The target is a regulatory protein for the glycine cleavage pathway, from Gammaproteobacteria.

Target sequence: MSKRLPPLNALRVFDAAARHLSFTRAAEELFVTQAAVSHQIKSLEDFLGLKLFRRRNRSLLLTEEGQSYFLDIKEIFSQLTEATRKLQARSAKGGADGEFTTQFCHPVAGAQALQL

Starting minibinder: SNEELERLAQRFIRHFGSPEAKRAAERLLSFIRDPEVQEFFARRIEAALEAGDEEIGEITIRNAARYAKAQQ

Computed backbone of the complex, before any changes:
Amino acid sequence: MSKRLPPLNALRVFDAAARHLSFTRAAEELFVTQAAVSHQIKSLEDFLGLKLFRRRNRSLLLTEEGQSYFLDIKEIFSQLTEATRKLQARSAKGGADGEFTTQFCHPVAGAQALQL
Amino acid sequence: SNEELERLAQRFIRHFGSPEAKRAAERLLSFIRDPEVQEFFARRIEAALEAGDEEIGEITIRNAARYAKAQQ
Repeated sequence: MSKRLPPLNALRVFDAAARHLSFTRAAEELFVTQAAVSHQIKSLEDFLGLKLFRRRNRSLLLTEEGQSYFLDIKEIFSQLTEATRKLQARSAKGGADGEFTTQFCHPVAGAQALQL
Repeated sequence: SNEELERLAQRFIRHFGSPEAKRAAERLLSFIRDPEVQEFFARRIEAALEAGDEEIGEITIRNAARYAKAQQ
């Protein structure tokens, strides 16, 4: 079996839907339709084999698994953002404070940088 | 502080839907340092109270307490 990551776009959608407890508001944040949000959440739940959301009295709530998963995903996204920011900060600081040289910040209109 | 977190969670569960439960939740959430996580739990607790869903309310407050304990 191949290494299995969940559908990554579905994780992005889940993060928004869990924060809003509303597929409509998640759709607004992500600039997609509510139907697209619903479809992505269904796809994620099918991949996981469990429900992340529950409806009660016209409210959308997170299940126990949904709350646990959201906190894990939030931490993962936070680490991804931090790793990205650290790389960007090193690029911006170039040879002043970083370990990187300005060579990476000055790809010679170079095909090499474009191929990364 | 772990004992206080547990006492607050139990007070929330016992008094679900009352002003006392809401105050207990607010005090428990004040232990969470990350404001984004604090707001996440606050919204889940509020939604459970509005829906009258005691099961989700209990799950939520226990998860918040667990999170607060783990961040220490």

All structures and binding outcomes here come from computation, and none has been measured.

## Glu36 and Glu55

The first candidate changes binder glutamate 36 to lysine and glutamate 55 to valine. The pair is predicted to be detrimental to binding, so the starting design remains the baseline. Glu36 lies against target Lys74, and Glu55 forms a salt bridge with target Arg54. The variant cannot be placed reliably, but putting lysine beside lysine and removing an arginine's acidic partner could each be costly.

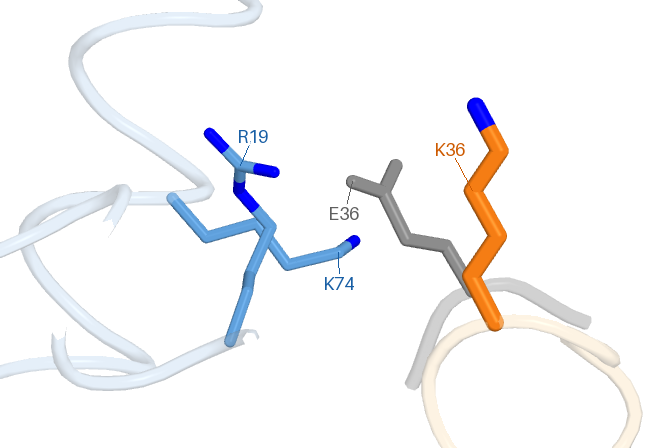
Glutamate 36 to lysine near target Arg19 and Lys74, with the old side chain gray, the new one orange and target residues blue. These views use one predicted model apiece and draw its polar contacts as dashes; the text follows the consensus of the predictions, so the two can differ.

## Asp34 and Phe41

Here binder aspartate 34 goes to isoleucine and phenylalanine 41 to tryptophan. Against the baseline, this candidate loses on predicted affinity. Asp34, in a loop, pairs with target Lys74, while Phe41 on helix 3 touches target Leu71. Isoleucine cannot keep the salt bridge and tryptophan may be too bulky, though with no dependable structure neither can be singled out.

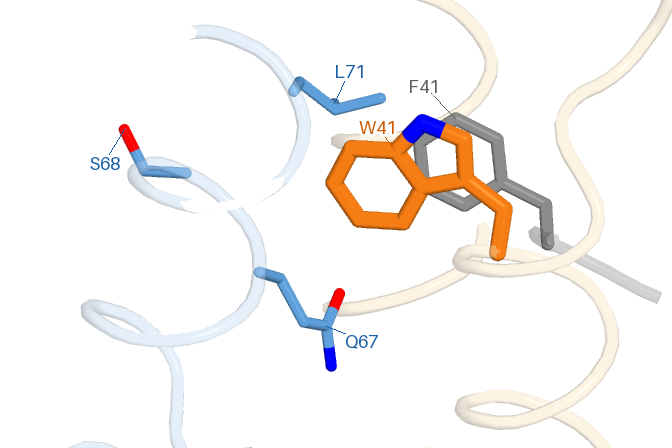
Phenylalanine 41 to tryptophan, overlaid on the earlier pose near target Gln67, Ser68 and Leu71.

## Arg43 and Ile59

With binder arginine 43 to tyrosine and isoleucine 59 to methionine, the modelled complex seems more loosely bound. In the baseline, Arg43 hydrogen-bonds to the backbone of target Arg19, and Ile59 on helix 4 rests against target Glu64. The new arrangement is uncertain. Tyrosine may miss that backbone, or flexible methionine may fit less snugly than isoleucine.

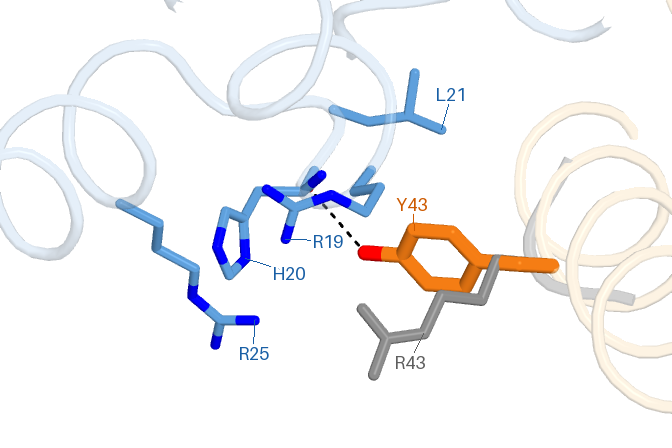
Arginine 43 to tyrosine near target Arg19, His20, Leu21 and Arg25.

## Ile13 and Val37

Once binder isoleucine 13 goes to valine and valine 37 to isoleucine, binding is expected to increase, and this becomes the baseline. Position 13, on helix 1, has no lasting target contact in either form, and position 37 stays against target Lys74. Elsewhere, binder Ile56 picks up target Thr63. A subtle repacking is possible, but the contacts do not say which swap helps.

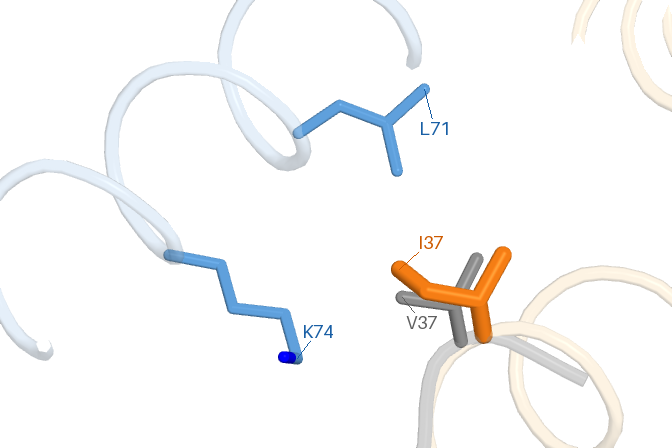
Valine 37 to isoleucine beside target Leu71 and Lys74.

## Glu55

The predicted verdict on binder glutamate 55 to tryptophan is reduced binding. The salt bridge to target Arg54 gives way to a glancing contact with Arg54 and Glu64. Binder Asp53 also loses its salt bridge to target Arg56, and binder Ile56 leaves target Thr63. This swap stands alone, so it suggests that these arginines prefer a carboxylate to a large ring.

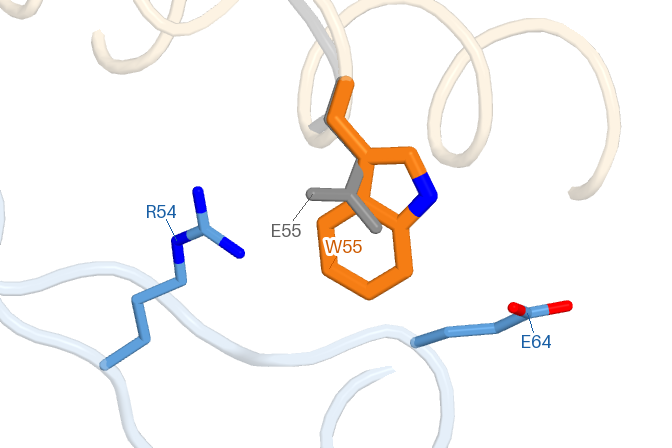
Glutamate 55 to tryptophan near target Arg54 and Glu64.

## Arg44 and Asp53

Changing binder arginine 44 to tyrosine and aspartate 53 to serine is predicted to be about neutral, and the baseline stands. Tyr44 keeps arginine's hydrogen bond to the backbone of target Ala18 and its contacts with Leu21 and Leu62, and adds Leu61. Ser53 gives up the salt bridges to target Arg54 and Arg56, merely brushing the latter.

Around them, binder Glu55 takes over the pairing with Arg56 and binder Arg43 reaches Leu21, while binder Phe40, Ala51 and Ile56 each lose some packing. Gains and losses may simply cancel.

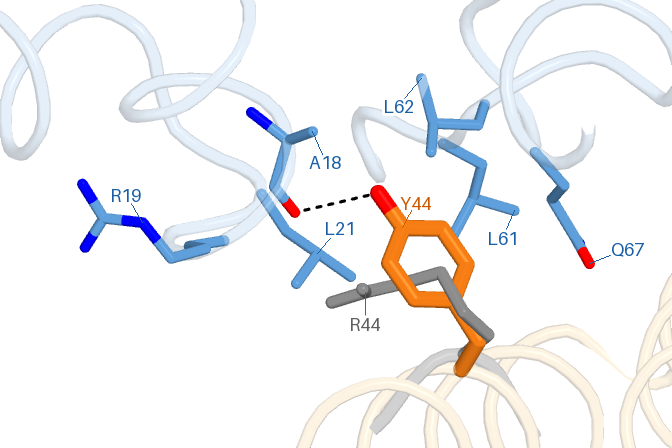
Arginine 44 to tyrosine among target Ala18, Leu21, Leu61 and Leu62.

## Ala51 and Ile59

The candidate with binder alanine 51 to aspartate and isoleucine 59 to arginine loses heavily to the baseline on predicted affinity. Ala51 tucks against target Arg56, with a backbone hydrogen bond to Asn57, and Ile59 meets target Glu64. Both new charges look complementary on paper, yet no convincing complex emerges. Perhaps these close contacts leave too little room for a charged group and its water.

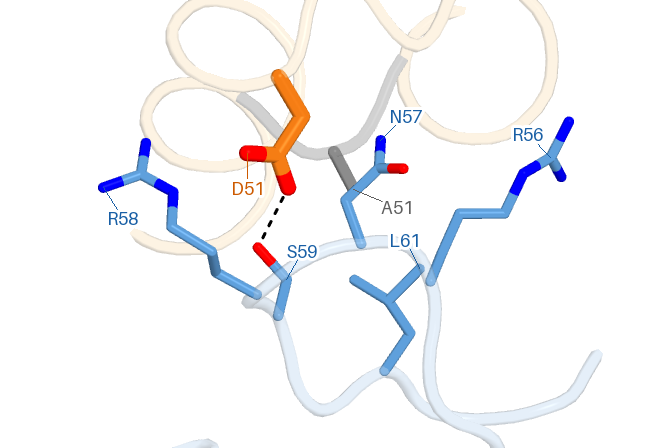
Alanine 51 to aspartate near target Arg56, Asn57 and Leu61.

## Thr60

With binder threonine 60 to glutamine, the complex seems less tightly bound in the prediction. Thr60, on helix 4, hydrogen-bonds to target Gln67. Gln60 holds no persistent contact, and the binder sits differently. Glutamine can make hydrogen bonds too, so the likely issue is reach: the short threonine holds its hydroxyl where Gln67 can use it.

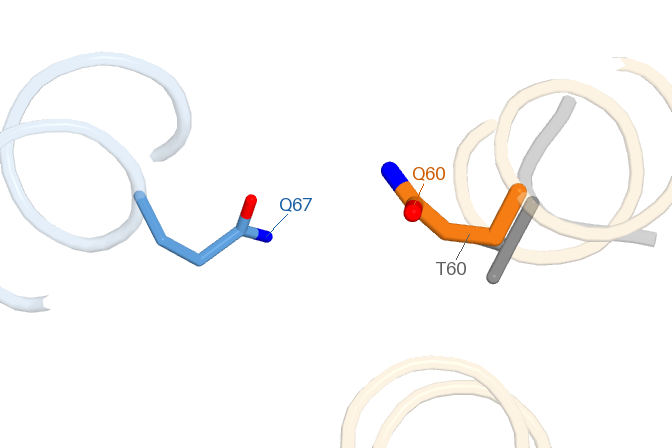
Threonine 60 to glutamine near target Gln67, with the old binder overlaid on the new pose.

## Phe40 and Ile59

After binder phenylalanine 40 to glutamine and isoleucine 59 to valine, binding is expected to fall far below the baseline. Phe40 sits among target Leu62, Gln67, Phe70 and Leu71, a largely hydrophobic patch that a polar amide should cover poorly. That is the natural suspect, but the variant's pose is unresolved, and the shorter Val59 could also lose touch with target Glu64.

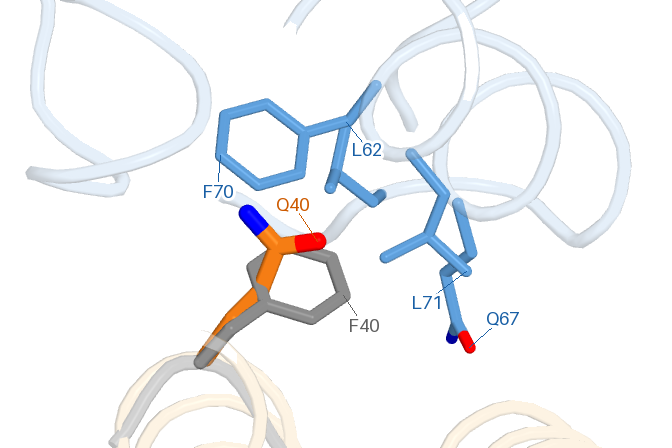
Phenylalanine 40 to glutamine, overlaid on the earlier pose among target Leu62, Gln67, Phe70 and Leu71.

## Glu36 and Ala48

For binder glutamate 36 to leucine with alanine 48 to phenylalanine, the computed verdict is sharply reduced binding. In this baseline, Glu36 both touches target Lys74 and forms a salt bridge with it, while Ala48 just grazes target Leu61. Leucine removes the charge, and a phenyl ring may overfill the gap beside Leu61. Without a trustworthy pose, both remain conjecture.

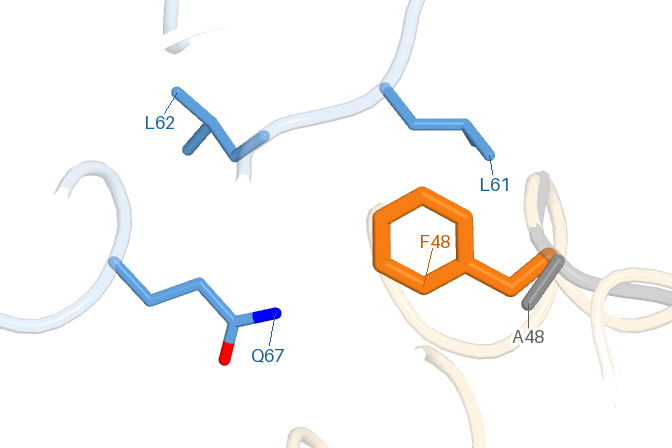
Alanine 48 to phenylalanine, overlaid on the earlier pose near target Leu61, Leu62 and Gln67.

## Ile56

As far as predicted binding goes, binder isoleucine 56 to valine is detrimental. Ile56, on helix 4, spans target Arg54, Leu61 and Thr63, whereas valine reaches only Leu61. The side chain is just one carbon smaller, and that carbon appears to be needed to fill the space against the target's strands.

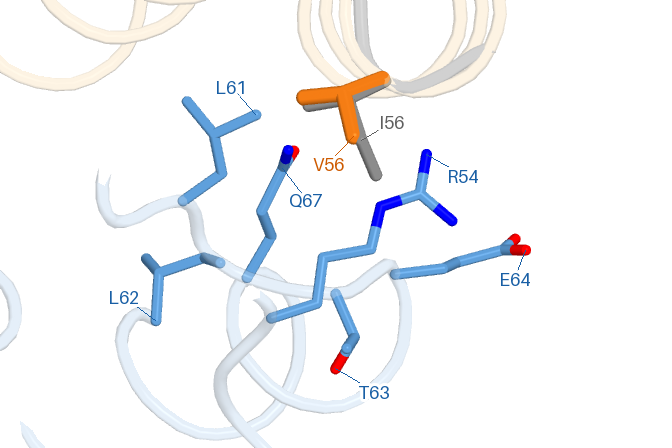
Isoleucine 56 to valine near target Arg54, Leu61 and Thr63.

## Arg27 and Ile37

This candidate takes binder arginine 27 to glutamine and returns isoleucine 37 to valine. It wins on predicted affinity and becomes the baseline. Val37 touches target Leu71 as well as Lys74, although binder Ile56 loses target Thr63. Position 27, on helix 2, stays clear of the target. Shedding a positive charge might suit this basic site, but the swaps are not separated here.

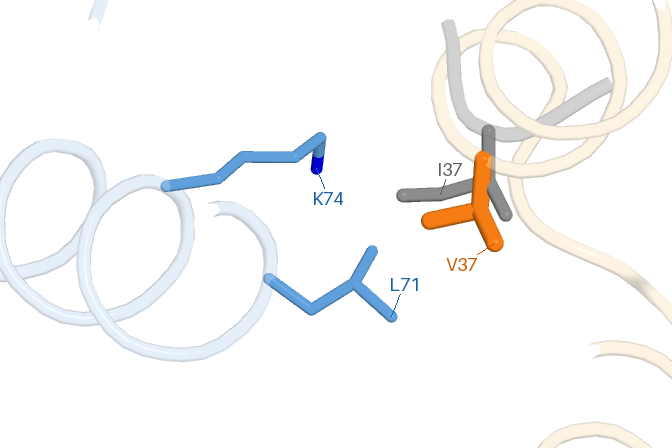
Isoleucine 37 to valine beside target Leu71 and Lys74.

## Arg44

With binder arginine 44 to asparagine, the modelled complex seems much more tightly bound, and the swap is carried forward. Arginine's hydrogen bond to the backbone of target Ala18 disappears, and Asn44 only skims target Leu21, Leu62 and Gln67. Binder Ile56 regains target Thr63.

The contacts alone do not explain so large a gain. Possibly a long, charged side chain is costly to hold against leucines on an arginine-rich surface. Tyrosine also removed the charge, but it stayed bulky and came with the loss of Asp53, either of which could have masked a benefit.

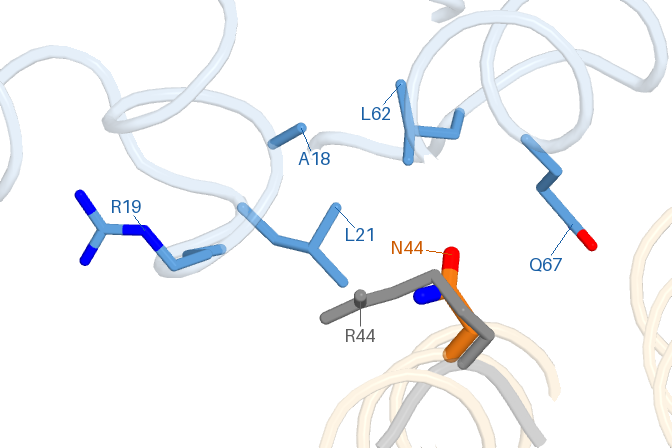
Arginine 44 to asparagine near target Ala18, Leu21, Leu62 and Gln67.

## Phe41

Once binder phenylalanine 41 becomes arginine, binding is expected to drop steeply from the baseline. Phe41 now makes only light contact with target Gln67 and Leu71, yet the variant finds no well-defined position on the target. Arginine may be unwelcome beside Leu71, or the ring may support the binder's own fold.

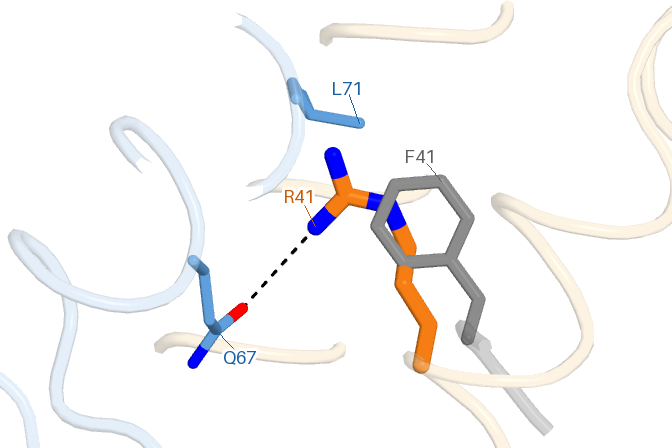
Phenylalanine 41 to arginine near target Gln67 and Leu71.

## Val37

The predicted verdict on binder valine 37 to isoleucine, this time alone, is essentially unchanged binding, so valine stays. Both side chains touch target Leu71 and Lys74. This suggests that the earlier gains owed more to the accompanying swaps at binder positions 13 and 27, although the background has since changed.

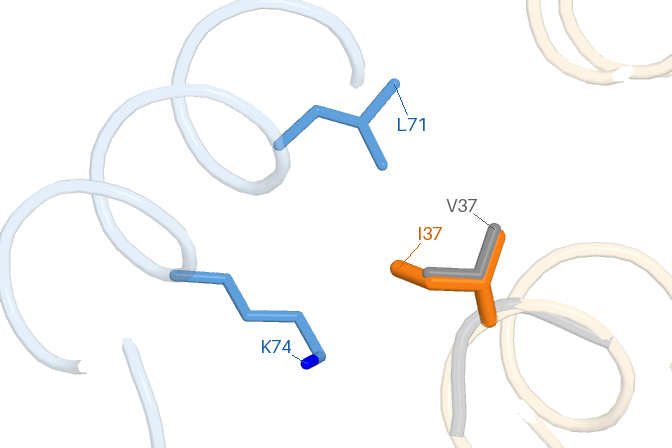
Valine 37 to isoleucine against target Leu71 and Lys74.

## Ser18

Binder serine 18 to leucine is predicted to be beneficial, and it is kept. Neither side chain at this loop position engages the target steadily. Binder Ala51 loses its contact with target Leu61, and binder Tyr67 its contact with target Leu71. Nothing at the interface accounts for the gain, which may arise within the binder.

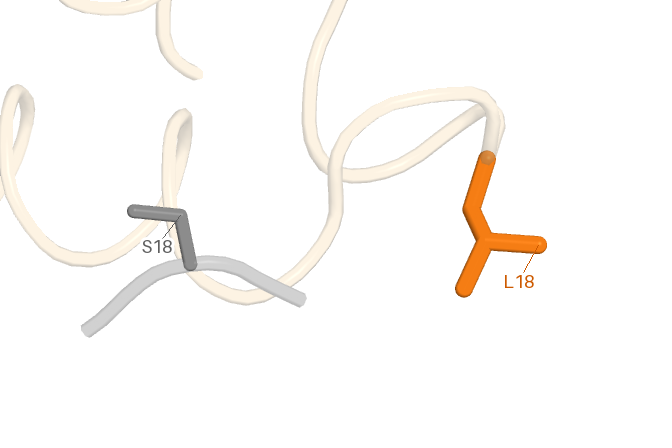
Serine 18 to leucine, with the old binder overlaid on the new pose and no target residue close enough to draw.

## What the predictions favor

The best design overall carries isoleucine 13 to valine, serine 18 to leucine, arginine 27 to glutamine and arginine 44 to asparagine. It is predicted to bind far better than the start, with a confidently modelled interface.

Final minibinder: SNEELERLAQRFVRHFGLPEAKRAAEQLLSFIRDPEVQEFFARNIEAALEAGDEEIGEITIRNAARYAKAQQ

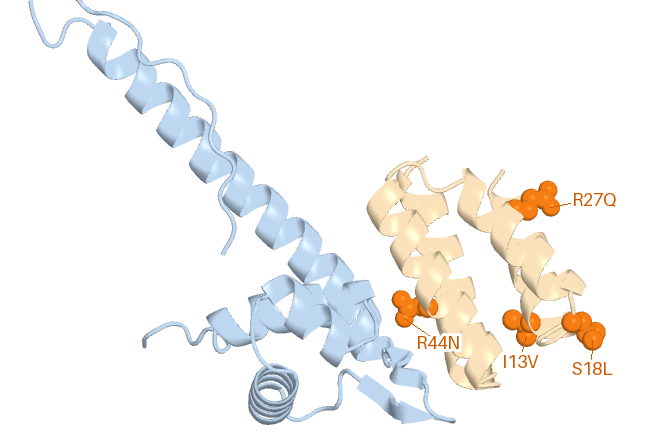
The whole final complex, with the target pale blue, the binder pale orange and side chains that differ from the start as orange spheres.

The predictions favor hydrophobic side chains of the right size: binder Phe40 over target Leu62, Phe70 and Leu71, Phe41 beside it, valine or isoleucine at 37, and the full length of Ile56 against target Arg54 and Leu61. Acids flank these, with binder Asp34 and Glu36 at target Lys74, and Asp53 and Glu55 at target Arg54 and Arg56. Binder Thr60 and Asn63 hydrogen-bond to target Gln67, and binder Arg43 to the backbone of target Arg19. At binder position 44, small, neutral asparagine is strongly preferred to arginine.

The swaps to avoid most clearly, on these predictions, are arginine at binder position 41, tryptophan at 55, valine at 56 and glutamine at 60. Evidence from paired swaps is weaker, but it favors keeping binder Ala48 and Ala51 small, Phe40 and Ile59 unchanged, and the acids facing target Lys74 intact.